The target is an MmcQ/YjbR family DNA-binding protein from Lactobacillaceae. The site is a mostly helical surface, edged by loops and a bit of strand, and the binder is an antibody Fv.

Target sequence: MQLAELVELVVDHTDGYECFPFNKPTRHEKIIWHVVKHQSNDKIIAMVFEKDDELLIDLKLTIEHGQQMRLIRGVEPGFHMNKEHWNTVYVNATDLTVNELINMIKESAELTI

Starting Fv: VH: QVQLQESGPGLVKPSETLSLTCTVSGFSILYAFLHWVRQAPGKGLEWLGVIDVYEPPTYNTPFTSRLTISVDTSKNQFSLKLSSVTAADTAVYYCARLRFKAFAHWGQGTLVTVSS VL: EIVLTQSPDFQSVTPKEKVTITCRASQSVYRNLHWYQQKPDQSPKLLIKHVSELASGIPSRFSGSGSGTDFTLTINSLEAEDAATYYCQQSSKTPYTFGQGTKLEIK

Backbone model:
């Protein structure tokens, strides 16, 4: 899966829009953060980025569900987000199915309303 | 290069089932939202429904009892069946791919005429 | 169902003039409002997505503005090739809906 396809998947399964709040010209951030926010309230649904040649997405789950999903290869505590609720998925290296990933995207959107 | 191409019979008798196939290339059907849109002669555009591989299709309200949209991943195809057709179903039928909430790619369209 | 109402239904215009087409939504569509151009016997073509973002290959004489429920497509310095029917479309909520269309003709 390519980065653009993953951002599209998030936008098209939620009420989200893509923005770049952490990559303004006056900042020296090296990671390009593709942030998807709710159109209705501007809260973050997901963050899509590349690091060390890996495609990554940060998603919010309940604490219990996040702990269960972290038992799956390629699902880890959130990078640059609250680690109790946010989880990082190594999209091209995980044992998650695409359907499980879509369900996590939808849960992240539900929890961030 | 992204392509969508509609195919199927151009003439269908009243009360029968209209059946169309959209063949896609240049993108993975597994990650795509695939839509059907129609346009009656001289009229505006009408959204019929959407499918992706992982969720049941969503249909426009007037069509929920007559419309079936399905996908065949092995053939890179998705299809439309509209049962119990009347002359009101005469239209150009388009398949389209949604990207970032907009219809970025359209098939060329196929005219289906419902006539005795 | 979200209803989109375009204005005008029809306009006959002189080349090089500025053209404005409006679209009103019956409820907020936020920024999920897109514009399409359709010439006779052709498929619709995406012009503008998300209110104001030009689609790839679209001339800069096309622009879009608005938010929420009130949206505008503007063609600065109309050219002969711009004679077509224009549709607004919302993707905020299913069923997705189109405006009734605005036909532009060249005088």
């Amino acid at each position: 899966m390519q980065l653009a396809e993953l951002v599209e998947l998030v936008v098209d399964h939620t009420d989200g829009y893509e923005c770049f709040p952490f990559n303004k010209p006056t900042r020296h951030e090296k990671i390009i953060w593709h942030v998807v926010k709710h159109q209705s309230n501007d809260k973050i649904i997901a963050m899509v980025f590349e690091k060390d040649d890996e495609l990554l997405i940060d998603l919010k789950l309940t604490i219990e569900h996040g702990q269960q999903m972290r038992l799956i290869r390629g699902v880890e505590p959130g990078f640059h987000m609250n680690k109790e609720h946010w989880n990082t998925v190594y999209v091209n290296a995980t044992d998650l199915t695409v359907n499980e990933l879509i369900n996590m995207i939808k849960e992240s959107a539900e929890l961030t309303i | 290069q992204v392509q969508l191409q509609e195919s199927g019979p151009g003439l269908v008798k009243p009360s029968e089932t209209l059946s169309l196939t959209c063949t896609v290339s240049g993108f993975s059907i597994l990650y795509a939202f695939l839509h059907w849109v129609r346009q009656a002669p001289g009229k505006g555009l009408e959204w019929l429904g959407v499918i992706d591989v992982y969720e049941p299709p969503t249909y426009n309200t007037p069509f929920t009892s007559r419309l079936t949209i399905s996908v065949d991943t092995s053939k890179n195809q998705f299809s439309l069946k509209l049962s119990s057709v009347t002359a009101a179903d005469t239209a150009v039928y388009y398949c389209a791919r949604l990207r970032f909430k907009a219809f970025a790619h359209w098939g060329q369209g196929t005219l289906v005429t419902v006539s005795s | 169902e979200i209803v989109l109402t375009q204005s005008p239904d029809f306009q006959s215009v002189t080349p090089k003039e500025k053209v404005t087409i409006t679209c009103r939504a019956s409820q907020s569509v936020y920024r999920n409002l897109h514009w399409y151009q359709q010439k006779p016997d052709q498929s619709p073509k995406l012009l503008i997505k998300h209110v104001s973002e030009l689609a790839s290959g679209i001339p800069s004489r096309f622009s879009g503005s608005g938010s929420g429920t009130d949206f505008t497509l503007t063609i600065n310095s109309l050219e002969a090739e711009d004679a077509a029917t224009y549709y607004c479309q919302q993707s905020s909520k299913t069923p997705y809906t189109f405006g009734q269309g605005t036909k532009l003709e060249i005088k």

All structures and binding outcomes here are computer predictions, with nothing measured at the bench. Numbering runs sequentially along each chain rather than by an antibody scheme.

In the starting model, heavy-chain CDR-H3 residues R97, R99, F100 and K101 meet the helix carrying target E8, V11 and D12. Heavy-chain Y31 and F33 lie against target M1/V98 and D12/H13 respectively, while heavy-chain Y54 and E55 reach the stretch from target V98 to K106. Light-chain Y30, R31 and N32 gather around target Q39. Each round mutates the best design so far, which I call the template.

Round 1 combines heavy-chain K101E with light-chain Y30N, and the predicted effect is strongly negative. In the template, K101 rests on target V11 and D12 and hydrogen-bonds to the T14 backbone, while Y30 covers target Q39 and S40. The variant cannot be placed reliably. An acid beside target D12 plausibly causes repulsion, though losing the tyrosine ring may also count.

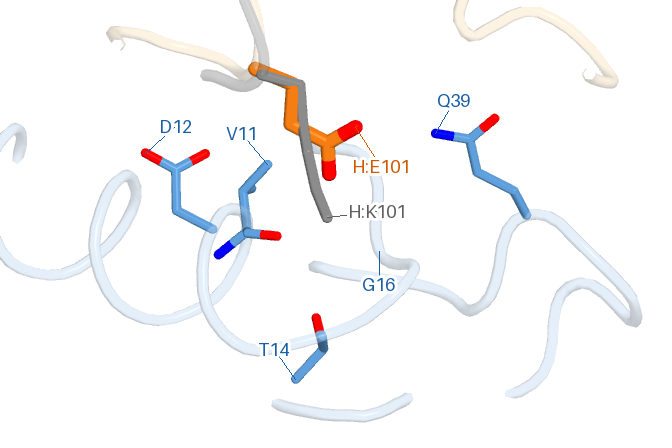
Heavy-chain K101E laid onto the template's pose near target V11, D12, T14 and Q39, with the old side chain gray, the new one orange and target residues blue. In every panel, a dashed line is a polar contact in that particular model; the discussion ignores those that don't recur across predictions.

Round 2, heavy-chain R99K plus light-chain Y30H, also has a strongly negative predicted effect. R99 normally lies along target E8 and forms a salt bridge with it, but the variant yields no trustworthy pose. Lysine keeps the charge, so I suspect that arginine's reach and flat head matter, that histidine fits target Q39 and S40 poorly, or both.

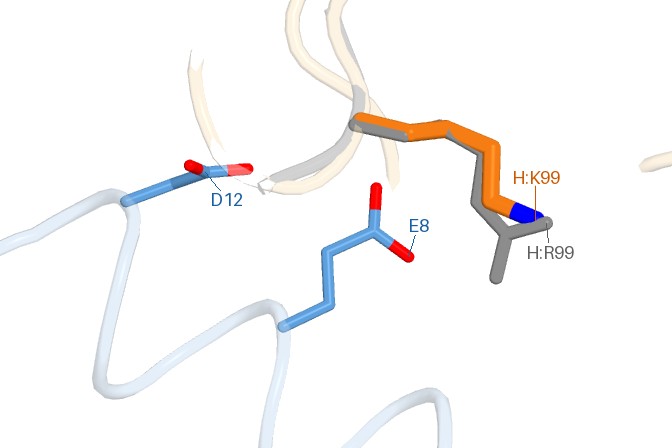
Heavy-chain R99K beside target E8 and D12.

In round 3, heavy-chain K101S and light-chain N32H give a large negative predicted effect. The docking is too uncertain to show new contacts. Serine is probably too short to span target V11, D12 and T14 as lysine does, and histidine may not reproduce the hydrogen bond from N32 to target Q39.

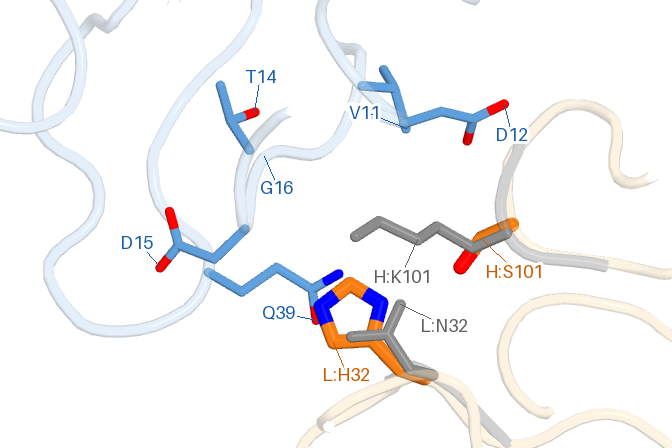
Heavy-chain K101S and light-chain N32H laid onto the template's pose near target V11, D12, T14 and Q39.

Round 4 tries heavy-chain Y31H and R97N, and the prediction is sharply negative. These replace a ring against target M1 and V98 and a salt bridge to target E8. Removing a positive charge near that acid could be costly, but without a dependable pose I can only speculate.

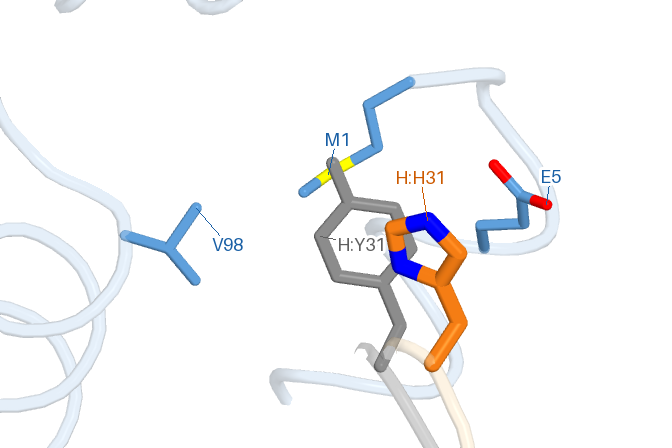
Heavy-chain Y31H with target M1, E5 and V98.

Round 5 pairs heavy-chain D52T with light-chain R31I. The predicted effect is strongly positive. I31 keeps the backbone hydrogen bond to target Q39 and adds packing against that residue. D52 only grazes target H13, and T52 makes no lasting contact. Elsewhere, heavy-chain Y54 loses touch with target N99. Better packing could explain the gain, as could removing a negative charge near an acidic helix. Both mutations enter the template.

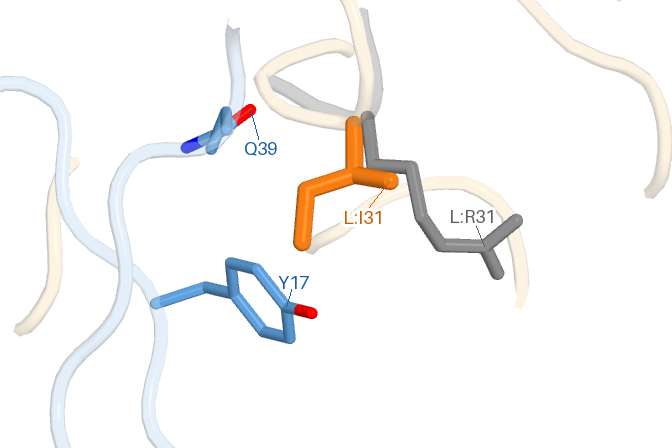
Light-chain R31I next to target Y17 and Q39.

For round 6, heavy-chain Y54G and R99T, the predicted effect is heavily negative. Glycine gives up the ring's contact with target V98 and I102, while threonine loses the salt bridge and merely brushes target E8 and D12. A hydrophobic patch and a charge pair go together, so their shares of the loss are unknown.

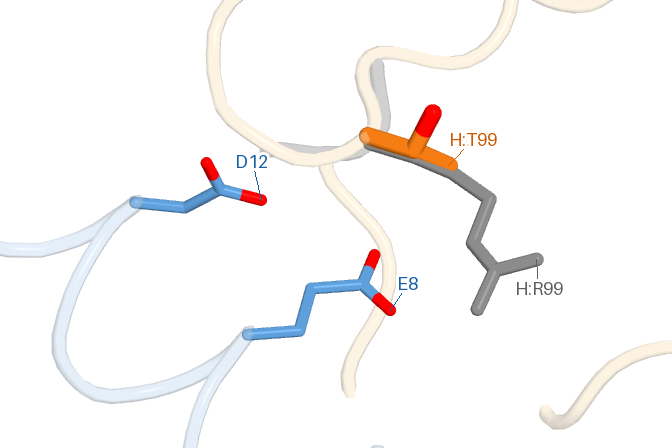
Heavy-chain R99T near target E8 and D12.

Heavy-chain F33K and T58I make up round 7, with a negative predicted effect. K33 still lies against target D12 and H13 and even adds a hydrogen bond to the D12 backbone. Position 58 stays off the target. Heavy-chain Y54 regains target N99, but heavy-chain K101 stops packing against D12, suggesting that the new lysine disturbs an existing fit.

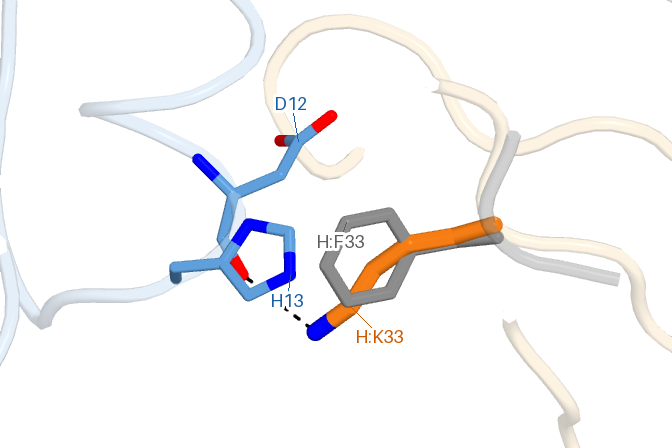
Heavy-chain F33K with target D12 and H13.

Round 8 introduces heavy-chain Y31I and F100V, and the predicted effect is negative. F100 spans target V7, E8 and V11, whereas valine retains only E8 and the backbone hydrogen bond to D12. Position 31 shifts from target M1 and V98 to E5 and L9, and heavy-chain R99 loses its packing against E8. Reduced hydrophobic coverage is a likely cost.

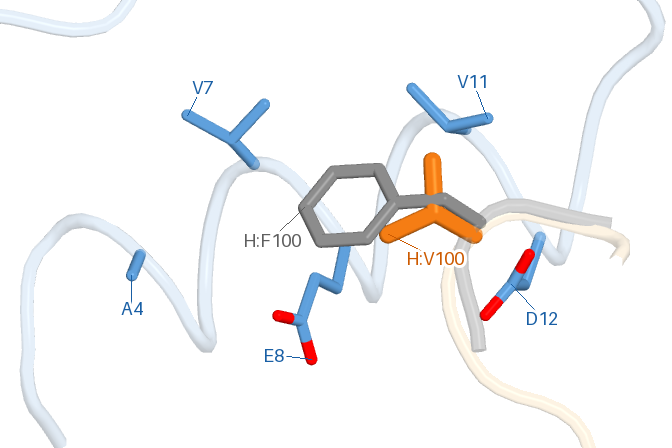
Heavy-chain F100V among target A4, V7, E8, V11 and D12.

With heavy-chain E55T and F100M in round 9, the predicted effect is neutral, and the template stays. Methionine loses target V7 but holds E8, V11 and the backbone bond to D12, so a long hydrophobic chain may be a passable substitute for the ring. T55 gives up a hydrogen bond to target H13 and a salt bridge to K106. Either those are worth little here or the two mutations offset each other.

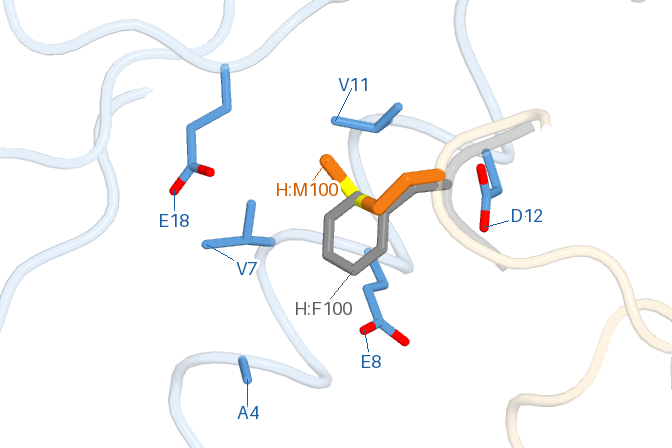
Heavy-chain F100M with target residues including V7, E8, V11 and D12.

Round 10 brings heavy-chain L98V and light-chain Y30W, which are predicted to have a negative effect. Leucine sits against target D12, while the shorter valine only skims E8 and D12. Tryptophan touches target Q39 and S40 just as tyrosine does. The visible loss is at position 98, although the bulkier ring could contribute.

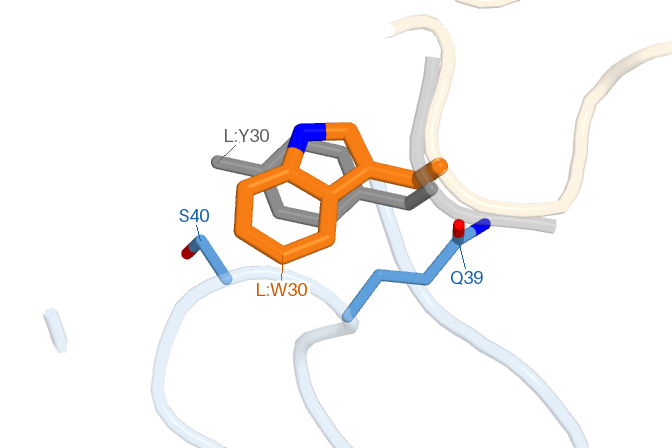
Light-chain Y30W beside target Q39 and S40.

In round 11, heavy-chain Y31L and light-chain V51I produce a positive predicted effect. L31 keeps target M1 and lets go of V98, while heavy-chain Y54 recovers target N99. Position 51 has no stable target contact before or after. Leucine is a reasonable partner for methionine, but the contacts do not settle which mutation helps. Both are carried forward.

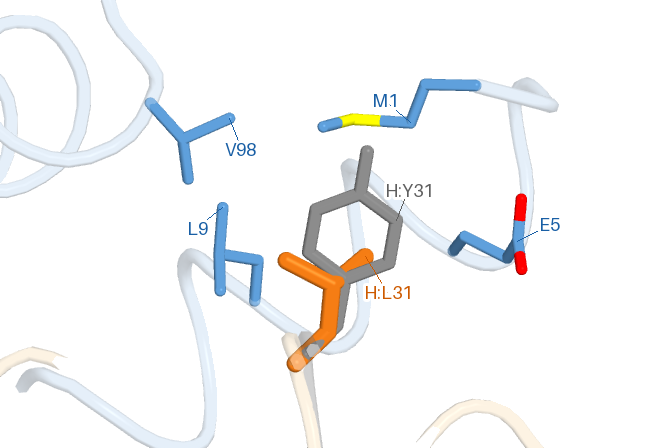
Heavy-chain Y31L near target M1, E5, L9 and V98.

Round 12 tests heavy-chain R97N with light-chain N32Y, and the predicted effect is strongly negative. R97 is only marginally in contact with target E8 in this template, and asparagine loses even that. Y32 trades the hydrogen bond to target Q39 for one to the G16 backbone and presses against G16, Y17 and Q39. Although other contacts appear, light-chain I31 loses its backbone bond to Q39, light-chain Y30 leaves target S40, and heavy-chain F100 leaves target V11. My reading is that the large ring displaces its neighbours, though R97N has now featured in two large losses.

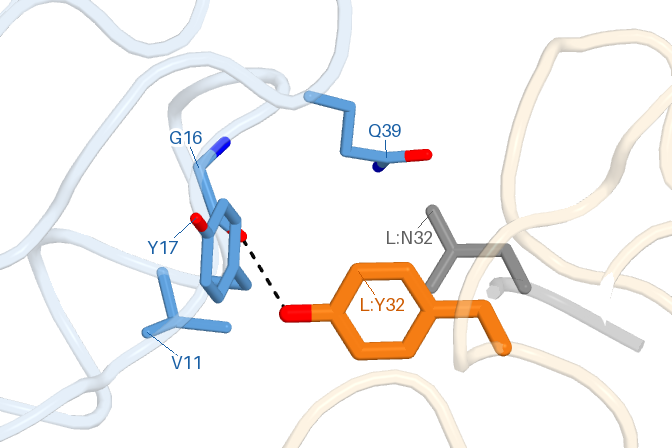
Light-chain N32Y among target V11, G16, Y17 and Q39.

Heavy-chain E55Y and light-chain Y30Q, in round 13, come out negative in the prediction. Y55 lies against target H13, I102 and K106 and hydrogen-bonds to N103, replacing the H13 hydrogen bond and K106 salt bridge. Q30 holds target Q39 but loses S40. The new contacts, including a restored salt bridge from heavy-chain R97 to target E8, apparently do not repay those losses.

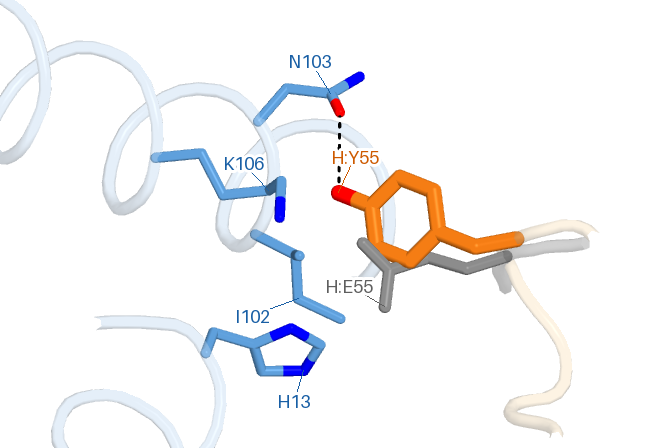
Heavy-chain E55Y with target H13, I102, N103 and K106.

Round 14 is heavy-chain F33R plus R99G, and its predicted effect is negative. R33 keeps target D12 but drops H13, and glycine forfeits the packing and salt bridge at target E8. Heavy-chain K101 also loses its packing against D12. Heavy-chain R97 picks up a salt bridge to E8, which may cushion the loss.

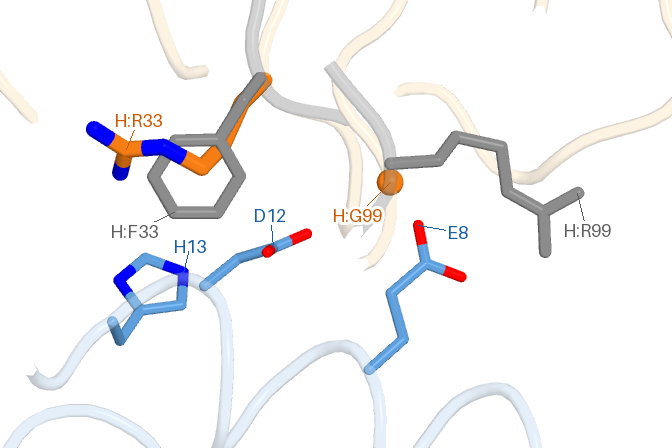
Heavy-chain F33R and R99G near target E8, D12 and H13.

For heavy-chain F100N and K101I in round 15, the predicted effect is severely negative. No credible pose emerges. Asparagine would put a small polar group where phenylalanine covers target V7 and V11, and isoleucine's side chain cannot hydrogen-bond to the target T14 backbone. Together they probably undo the centre of the interface.

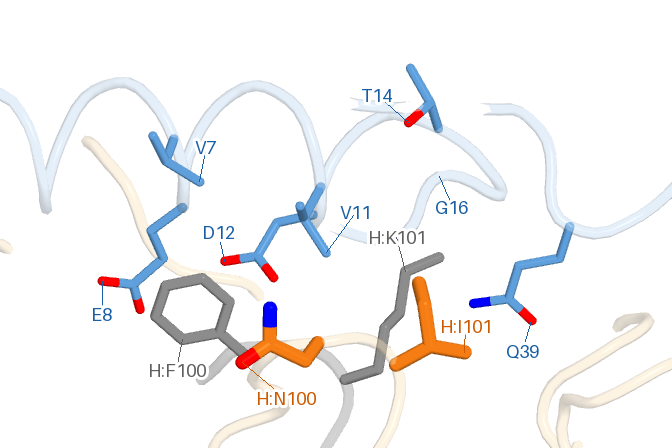
Heavy-chain F100N and K101I with target residues including V7, E8, V11, D12 and T14.

Round 16 makes light-chain V29N and I31Q, for a negative predicted effect. Q31 retains target Y17 and the backbone bond to Q39 but lacks isoleucine's packing against Q39. Position 29 loses its faint touch on that residue, and light-chain N32 loses its hydrogen bond to it. All of this points to a looser fit around target Q39.

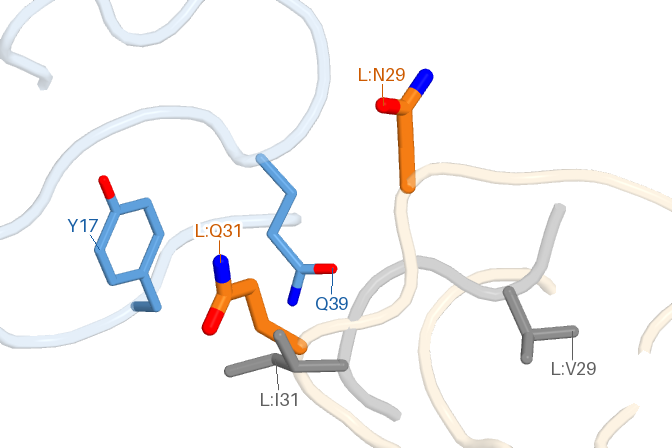
Light-chain I31Q and V29N beside target Y17 and Q39.

Round 17 combines heavy-chain F103L and light-chain T94Y, and the predicted effect is positive. Neither position has a persistent target contact, before or after. However, heavy-chain L98 now settles against target D12, and heavy-chain K101 adds a hydrogen bond to the target V11 backbone. The benefit may be indirect, through the seating of CDR-H3. Both mutations join the template.

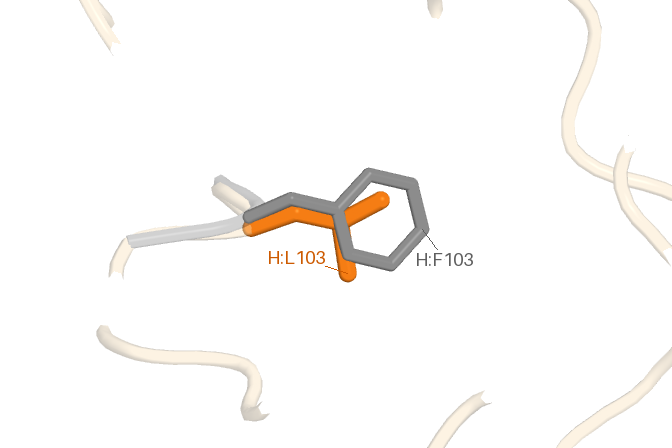
Heavy-chain F103L, with no target residue close enough to be drawn.

In round 18, heavy-chain L31V and F33W have a strongly negative predicted effect. Valine contacts target L9 instead of M1, tryptophan stays on target D12 and H13, and heavy-chain K101 loses its bond to the V11 backbone. The shift at position 31 echoes isoleucine in round 8, so beta-branching may suit that spot poorly. The larger ring could also nudge CDR-H3.

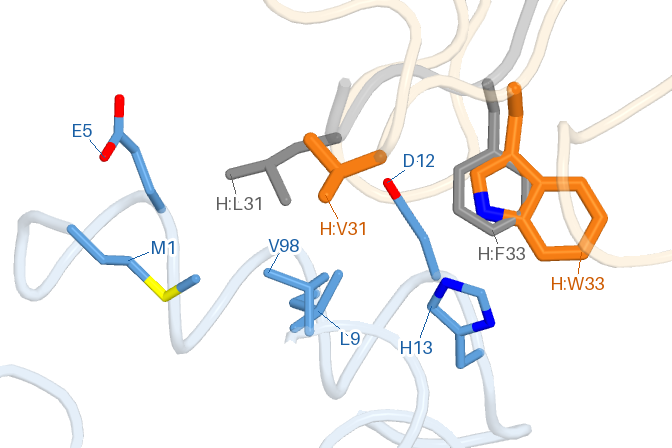
Heavy-chain F33W and L31V among target M1, E5, L9, D12, H13 and V98.

The best design overall is the template from round 17, carrying heavy-chain Y31L, D52T and F103L with light-chain R31I, V51I and T94Y. Its modelled interface is confident, and the predicted effect relative to the start is strongly positive.

Final Fv: VH: QVQLQESGPGLVKPSETLSLTCTVSGFSILLAFLHWVRQAPGKGLEWLGVITVYEPPTYNTPFTSRLTISVDTSKNQFSLKLSSVTAADTAVYYCARLRFKALAHWGQGTLVTVSS VL: EIVLTQSPDFQSVTPKEKVTITCRASQSVYINLHWYQQKPDQSPKLLIKHISELASGIPSRFSGSGSGTDFTLTINSLEAEDAATYYCQQSSKYPYTFGQGTKLEIK

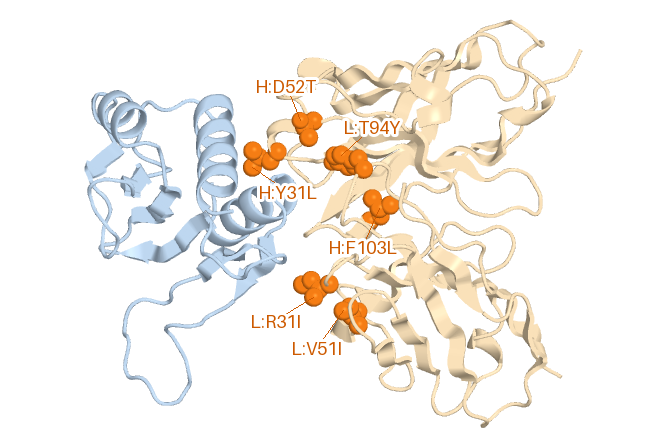
The whole final complex, with the target pale blue, the binder pale orange and side chains that differ from the start as orange spheres.

Against this target, the predictions favor a CDR-H3 that matches both the acidic and hydrophobic sides of the helix. In the heavy chain, that means arginine at 99 for target E8, leucine at 98 against D12, phenylalanine or perhaps methionine at 100 over V11, and lysine at 101 reaching the V11 and T14 backbones. Around that core, they favor heavy-chain L31 on target M1, F33 on target D12 and H13, and Y54 on target V98 and I102. The salt bridge from heavy-chain E55 to target K106 looks more negotiable. On the light-chain side, they favor enclosing target Q39 with tyrosine at 30, hydrophobic isoleucine at 31 and a small hydrogen-bonding asparagine at 32.

Since the mutations come in pairs, these preferences for single positions are inferences. The predictions argue against shortening the CDR-H3 contact residues or removing their positive charges, putting charge or extra bulk at heavy-chain 33, using beta-branched residues at heavy-chain 31, and enlarging light-chain 32. They favor keeping the CDR-H3 contact residues intact while adjusting the rim and the positions behind it.